The starting design is a nanobody of 123 residues, set against a FeoA family protein from Vibrionaceae.

Target sequence: MFGFFKKNKEKHSQQDQQKTLFGAALHTEHKIKQIRQEDQEMAYFLNTLGCFEGEPVTIVSVLSDTYVISVKDARYSIDSDLAKTVVLY

Starting nanobody: QVQLQESGGGLVQAGGSLRVSCAASGRDSEDLFVAWFRQAPGKEREFLAAMNRKGAKFYGDSVRGRFTISRDYAKNSVDLQLDGLRPEDTAVYYCAALESTSDGSRMRLHIYWGQGTQVTVSS

Structure prediction before any mutation:
């Protein structure tokens, strides 16, 4: 039995991850739950643009590493790393 | 304290390019979060682009594909390359830096603004 390296196809880490804008459904209205605070200046800046708890956000398009999002009827292009900071309900 | 100095503005013909720079100096001024804005007379200030401390980029939709934000580590500046300029891009361009500091158990956010640099695009 060689299960030691498997390596069972366990997907626990995927199931434990919070839902974020990264990989979320396009053209669907999501609600922001929180902005991750590891980068406090960026989190503050996103808040000034309207990205705070309860606010609707929609992904308009994704091309490669760039997310185009709509918040308060304004569009922004953000890197995937920033999309990972926006936690959804 | 962080001090910001914008440079690189000027007069350019439509279709031309300029590079505006936001140089930071002072204590703990390396690799700051920097955002670029512009304001034309009679209009509200418009967000253009931002870069966090780790180089992640954020763009407003109106300039997507024409303006590029980058960090120049040698100059400790965050630059905005302005390509395909049009007369409607005429404005004062401002940078802002965000700095968070800890005071005991509290986190405080400070915002520093530059004085602005004029960009004028003639037809």

Residues are numbered sequentially along each chain, rather than by an antibody scheme. All structures and binding changes here come from computation, not experiment.

The nanobody grips a target helix and a nearby strand. Its Phe33, Ala35, Phe37, Phe47 and Ala50 gather around the helix's Phe45, while CDR3 lays Leu98, Leu109 and Ile111 against the target's Tyr44. In CDR2, Arg53 forms a salt bridge with the target's Glu41, and Phe58 rests among its Leu46, Leu49, Tyr76, Ile78 and Leu82. Backbone hydrogen bonds join the binder's Lys57, Tyr59 and Asp61 to the strand's Asp79, Ser77 and Arg75. This design is the first running best.

Q: What happens with Phe58→Tyr and Tyr59→Thr, neighbours in the binder's CDR2?

A: Computed binding goes down sharply, and the variant cannot be placed reliably. Phe58 sits among mostly greasy target side chains, where an added hydroxyl may be hard to accommodate. Tyr59 binds the target's Ser77 through its backbone, which threonine could in principle still do.

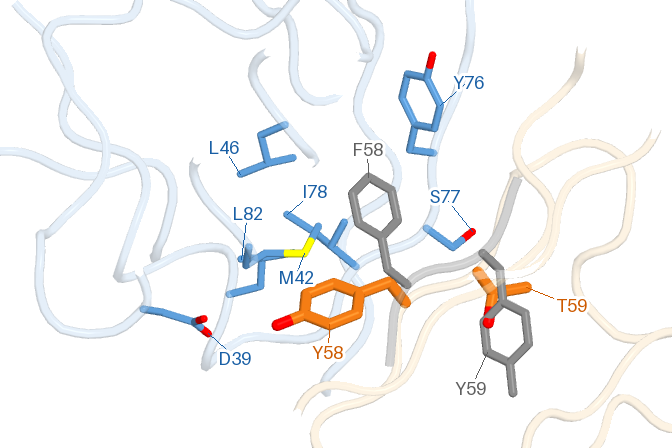
Phe58→Tyr and Tyr59→Thr near the target's Tyr76, Ser77 and Ile78, with old side chains gray, new ones orange and target residues blue. Only one of the repeated predictions is pictured each time, with dashes for its possible hydrogen bonds; the text counts only contacts that most of the models share.

Q: How about Tyr59→Asn with Leu98→Glu in CDR3?

A: The pair is predicted to be very harmful, leaving the binding position uncertain. Leu98 touches the target's Glu41 and Tyr44, so glutamate would put one negative charge beside another. Repulsion is plausible, though the edit beside the target strand could also contribute.

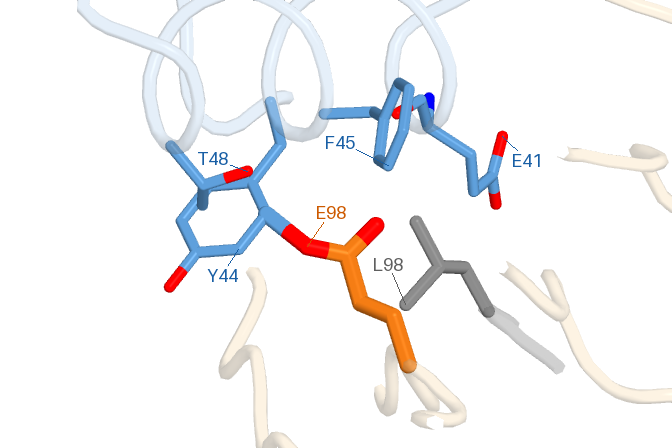
Leu98→Glu with the target's Glu41, Tyr44, Phe45 and Thr48.

Q: What comes of Ala56→Arg in CDR2 and Leu109→Phe in CDR3?

A: This variant is expected to be a much stronger binder, and both edits enter the running best. Ala56 only contacted the target's Leu82, whereas arginine forms salt bridges with Asp79 and Asp81. Phe109 keeps leucine's contacts with the target's Glu41 and Tyr44 and extends to Gln40. Charge pairing and broader coverage of the helix may both help, evidently outweighing the loss of the binder's Lys57 hydrogen bonds to Asp79.

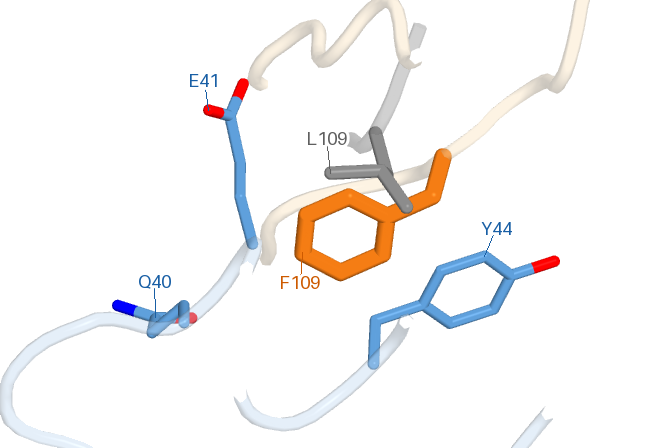
Leu109→Phe beside the target's Gln40, Glu41 and Tyr44.

Q: On this new running best, what do Phe58→Tyr and Phe109→Leu do?

A: The result is far inferior by the score, with no dependable model of the complex. Phe58 now touches the target's Met42, Phe45, Leu46, Leu49, Ile78 and Leu82, all nonpolar. Since the starting design docks with Leu109, suspicion falls mainly on burying the tyrosine hydroxyl there.

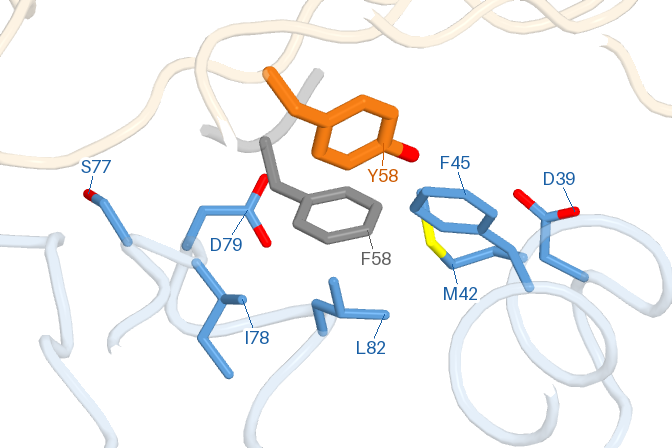
Phe58→Tyr among the target's Met42, Phe45, Ile78 and Leu82.

Q: And Phe33→Leu in CDR1, together with Arg56→His?

A: These edits are computed to be strongly unfavorable. Leu33 still meets the target's Glu41, Met42 and Phe45, though with a smaller side chain. His56 hydrogen-bonds to the target's Asp79 and touches Asp81 and Leu82, but the salt bridges are gone. A mostly neutral histidine probably serves this acidic patch less well than arginine.

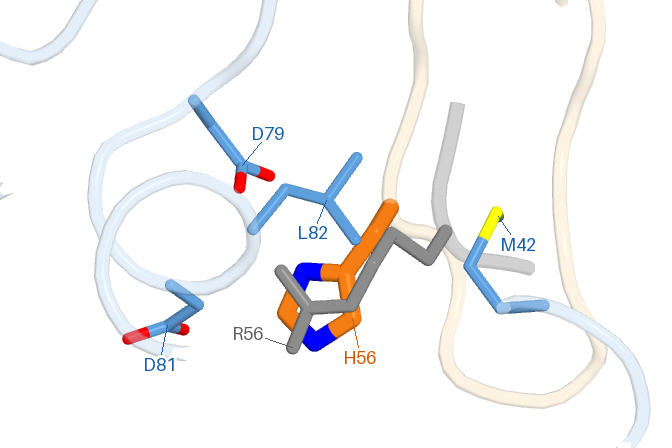
Arg56→His near the target's Asp79, Asp81 and Leu82.

Q: Where do Asn52→Gln in CDR2 and Phe109→Gly lead?

A: Predicted binding falls steeply, and the nanobody finds no convincing position. Asn52 hydrogen-bonds to the target's Asp39 and touches Met42, an arrangement a longer amide may not reproduce. Glycine removes the entire side chain that covered the target's Gln40, Glu41 and Tyr44.

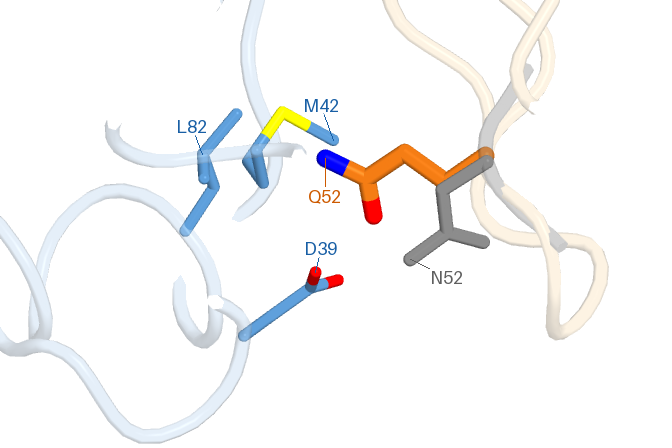
Asn52→Gln near the target's Asp39 and Met42, with the variant laid onto the earlier design's pose.

Q: What is the effect of Phe33→Val plus Phe109→His?

A: A far weaker binder is expected, and its placement is unreliable. Both phenylalanines lie against the target helix. Valine may be too short to span Glu41, Met42 and Phe45, while histidine offers Tyr44 a smaller, more polar ring.

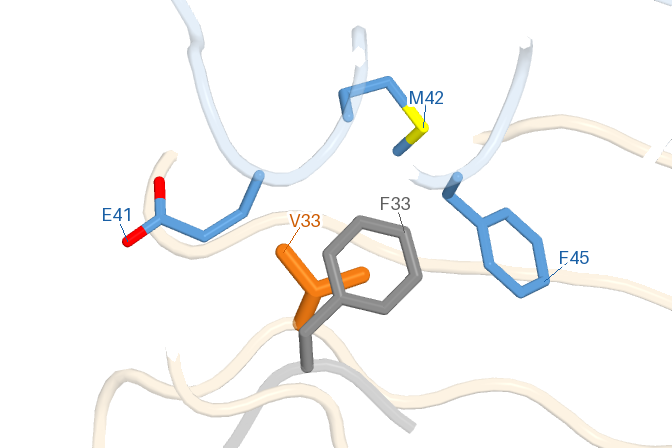
Phe33→Val beside the target's Glu41, Met42 and Phe45.

Q: How does CDR2 respond to Asn52→Asp and Tyr59→Leu?

A: The combination is predicted to be very harmful. Leu59 preserves the backbone bond to the target's Ser77. Asp52 still touches Met42 but loses the hydrogen bond to Asp39, which it may now repel. The binder's Lys54 and Arg56 pair with Asp39 instead, and Arg56 gives up Asp79 and Asp81, so new salt bridges come at the expense of old ones.

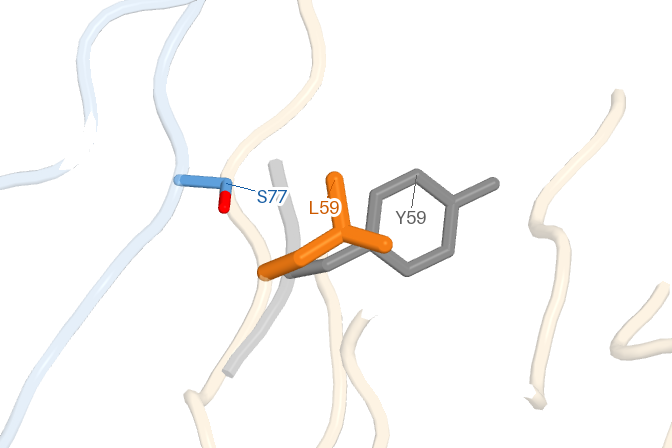
Tyr59→Leu next to the target's Ser77.

Q: What about Leu98→Phe and Ile111→Thr, both in CDR3?

A: Computed binding drops a long way. Phe98 leaves the target's Glu41 and lies against Tyr44, Phe45 and Thr48, while Thr111 trades a nonpolar contact with Tyr44 for a hydrogen bond. The binder's Ala35 and Phe37 lose Phe45, and Asn52 loses Asp39. The new contacts look reasonable but apparently do not compensate.

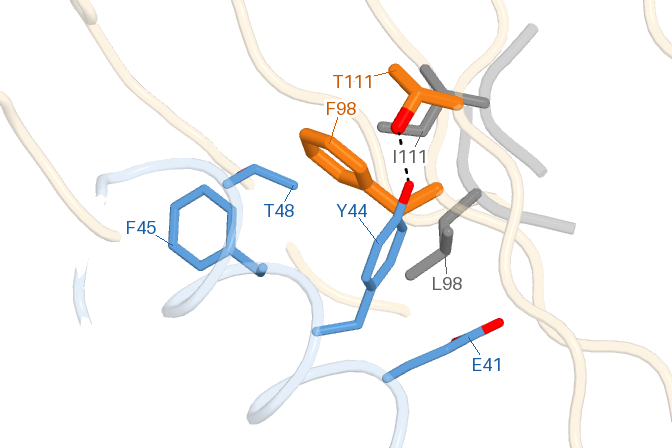
Leu98→Phe and Ile111→Thr with the target's Tyr44, Phe45 and Thr48.

Q: How do Ala50→Val in CDR2 and Leu98→Trp fare?

A: They are far inferior to the running best by the score. Val50 touches the target's Phe45 as alanine did, and Trp98 keeps Tyr44 while exchanging Glu41 for Phe45. Meanwhile the binder's Phe109 loses Gln40 and Ile111 loses Tyr44. Extra bulk around Phe45 may be nudging CDR3 away from the helix.

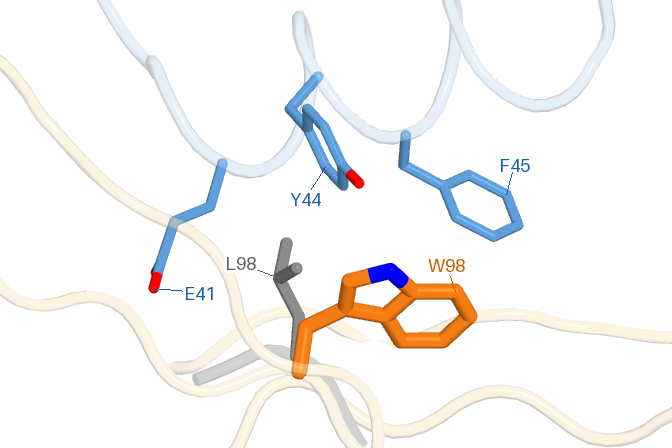
Leu98→Trp beside the target's Glu41, Tyr44 and Phe45.

Q: What follows from Phe58→Pro and Phe109→Asn?

A: This variant is expected to be a weaker binder. Of the broad nonpolar patch that Phe58 covered, proline reaches only the target's Met42, and Asn109 retains only Tyr44. The binder's Ser100 also loses its hydrogen bond to Glu41. Reduced coverage fits the decline, though the contacts do not explain why it is milder than with subtler edits.

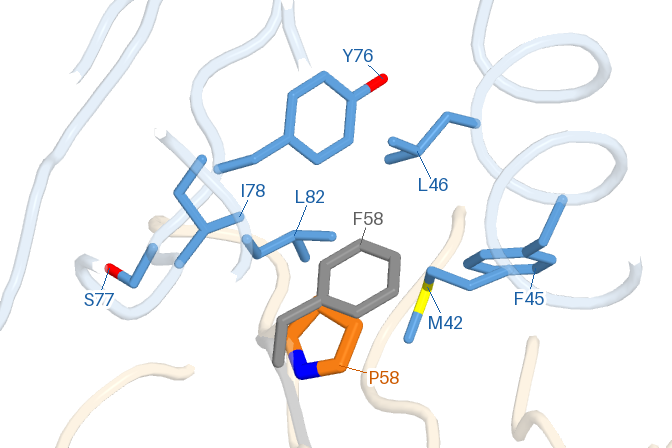
Phe58→Pro with the target's Met42, Phe45, Leu46, Ile78 and Leu82.

Q: What happens when Phe33→Met accompanies Ser100→Leu in CDR3?

A: The pair is computed to be highly unfavorable. Met33 keeps phenylalanine's target neighbours. Leu100 touches the target's Gln40, Glu41 and Tyr44, but its side chain cannot hydrogen-bond to Glu41 as serine's did. The binder's Ala35 and Phe37 also slip off Phe45. Losing a polar partner and an aromatic face may cost more than leucine adds.

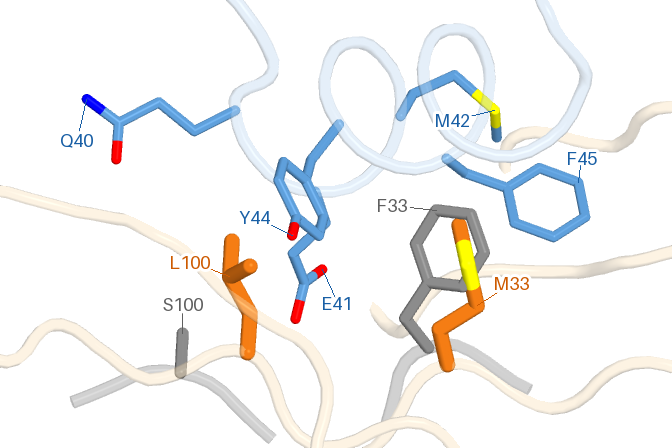
Phe33→Met and Ser100→Leu along the target's Gln40, Glu41, Met42, Tyr44 and Phe45.

Q: What if Phe33→Val and Phe58→Tyr are combined?

A: Computed binding goes down heavily, and no trustworthy complex emerges. Both original rings contact the target's Met42 and Phe45, so shrinking one and making the other more polar could undermine the same patch twice.

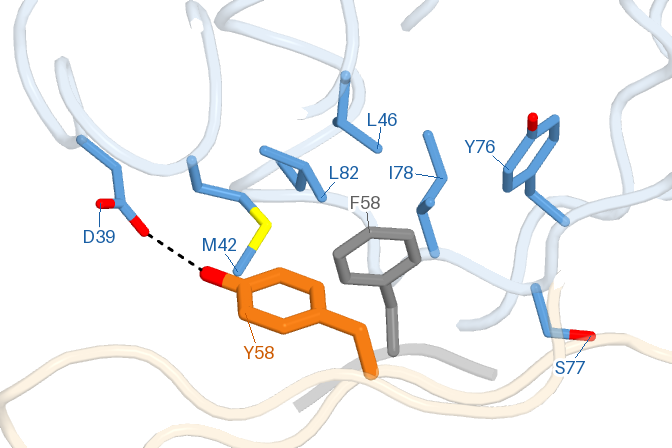
Phe58→Tyr near the target's Met42, Leu46, Ile78 and Leu82.

Q: How does Phe33→Leu do alongside Phe109→Pro?

A: It is predicted to be a very harmful pairing, with the docking left unresolved. Leu33 held its contacts in an earlier variant, so proline may be what unsettles this one. It removes the ring beside the target's Tyr44 and constrains the CDR3 backbone.

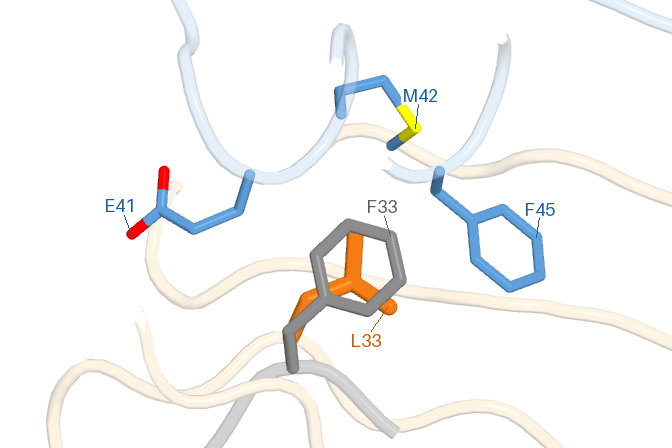
Phe33→Leu with the target's Glu41, Met42 and Phe45.

Q: And Phe33→Ser with Arg56→Ile?

A: Expected binding is much weaker, and the nanobody cannot be positioned with confidence. Serine offers little surface to the target's Met42 and Phe45, and isoleucine has no charge for Asp79 and Asp81. Either loss could matter.

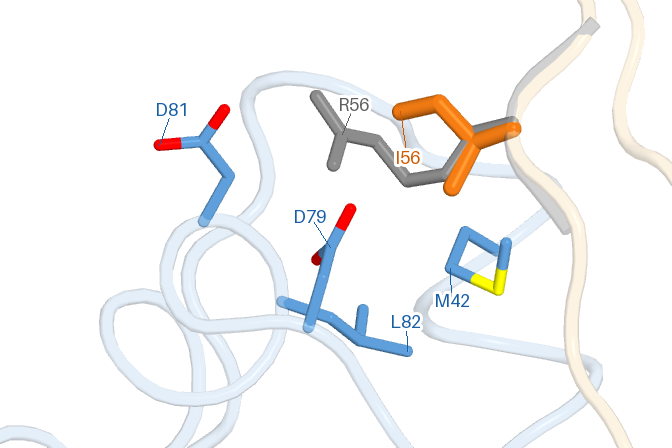
Arg56→Ile near the target's Asp79, Asp81 and Leu82, with the variant laid onto the earlier design's pose.

Q: What do Ala50→Tyr and, in CDR3, Met107→Thr bring?

A: The variant is far inferior by the score and has no reliable binding position. Met107 only grazes the target's Gln40, while Ala50 sits directly against Phe45. The likelier problem is a tyrosine crowding the space that Phe45 occupies.

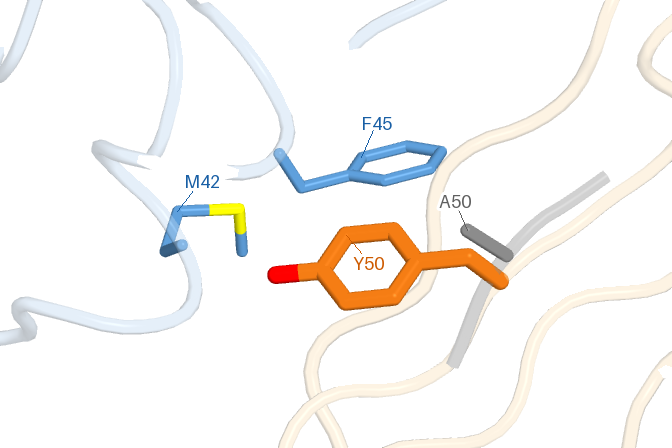
Ala50→Tyr beside the target's Met42 and Phe45.

Q: What is the outcome of Asp31→Thr in CDR1 with Leu98→Tyr?

A: Computed binding goes up, and both edits join the running best. Tyr98 leaves the target's Glu41, lies against Tyr44, Phe45 and Thr48, and hydrogen-bonds to Thr48, which the binder's Ile111 now also touches. Ala35 and Phe37 lose Phe45 and Asn52 loses Asp39, just as in the Phe98 variant, so those losses alone cannot explain that decline.

The tyrosine hydroxyl may make the difference, but this variant also keeps Ile111. Position 31 has no lasting target contact before or after, although removing a negative charge could help indirectly against this acidic site.

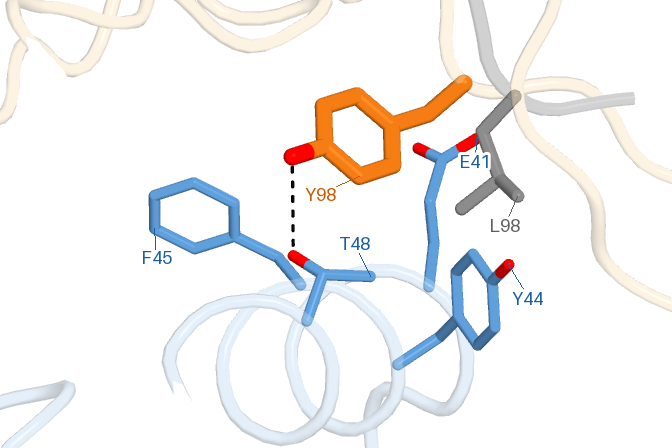
Leu98→Tyr with the target's Tyr44, Phe45 and Thr48.

Q: From there, how do Phe33→Thr and, in CDR2, Lys54→Arg perform?

A: They are computed to be strongly unfavorable, and the complex becomes uncertain. Lys54 has no persistent target contact, and arginine conserves its charge. That points toward the loss of Phe33's ring from the target's Glu41, Met42 and Phe45.

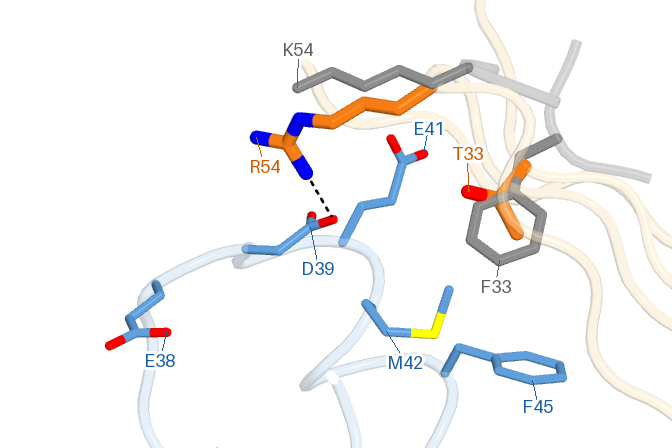
Phe33→Thr and Lys54→Arg near the target's Asp39, Glu41, Met42 and Phe45.

Q: What about Asn52→Tyr and Arg53→Ser, side by side in CDR2?

A: This variant is expected to be a much weaker binder. Tyr52 moves from the target's Met42 to hydrogen-bond with Asp39, while Ser53 makes no steady contact, forfeiting the salt bridge to Glu41. The binder's Phe33 and Phe58 both lose Met42, and Phe58 loses Ile78. Arg56 regains a bridge to Asp81, but that apparently cannot offset the loosened grip.

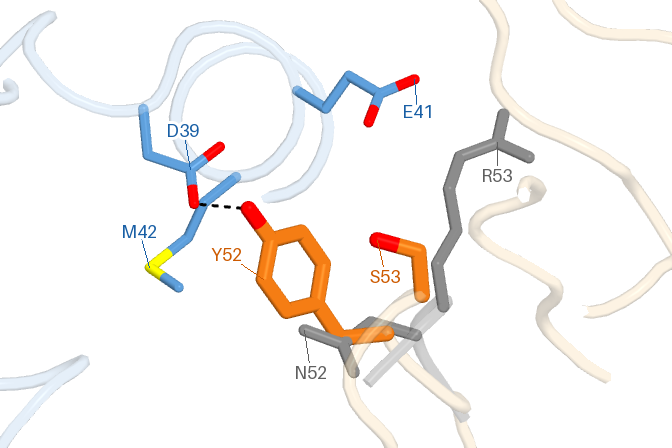
Asn52→Tyr and Arg53→Ser beside the target's Asp39, Glu41 and Met42.

The best design overall carries Asp31→Thr, Ala56→Arg, Leu98→Tyr and Leu109→Phe. It is predicted to bind far better than the start, with a confidently modelled interface.

Final nanobody: QVQLQESGGGLVQAGGSLRVSCAASGRDSETLFVAWFRQAPGKEREFLAAMNRKGRKFYGDSVRGRFTISRDYAKNSVDLQLDGLRPEDTAVYYCAAYESTSDGSRMRFHIYWGQGTQVTVSS

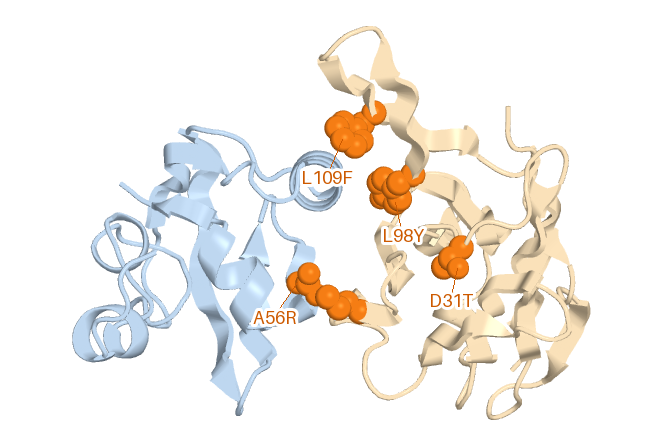
The whole final complex, with the target pale blue, the binder pale orange and side chains that differ from the start as orange spheres.

Because edits came in pairs, single-position lessons remain inferences. The predictions favor aromatic cover for the target helix: Phe33 and Phe58 over Met42 and Phe45, Phe109 beside Gln40, Glu41 and Tyr44, and Tyr98 reaching Thr48 with a hydrogen bond, supported by nonpolar Ile111. Around that core they favor positive charge, with Arg53 meeting the target's Glu41 and Arg56 its Asp79, while the binder's Tyr59 and Asp61 keep backbone bonds to the target strand.

They argue against giving up the ring at binder position 33, adding a hydroxyl at 58, enlarging Ala50, shrinking 109 or placing acids at 52 or 98. What this target appears to want is closely fitted rings over its greasy patch and arginines at its acidic rim.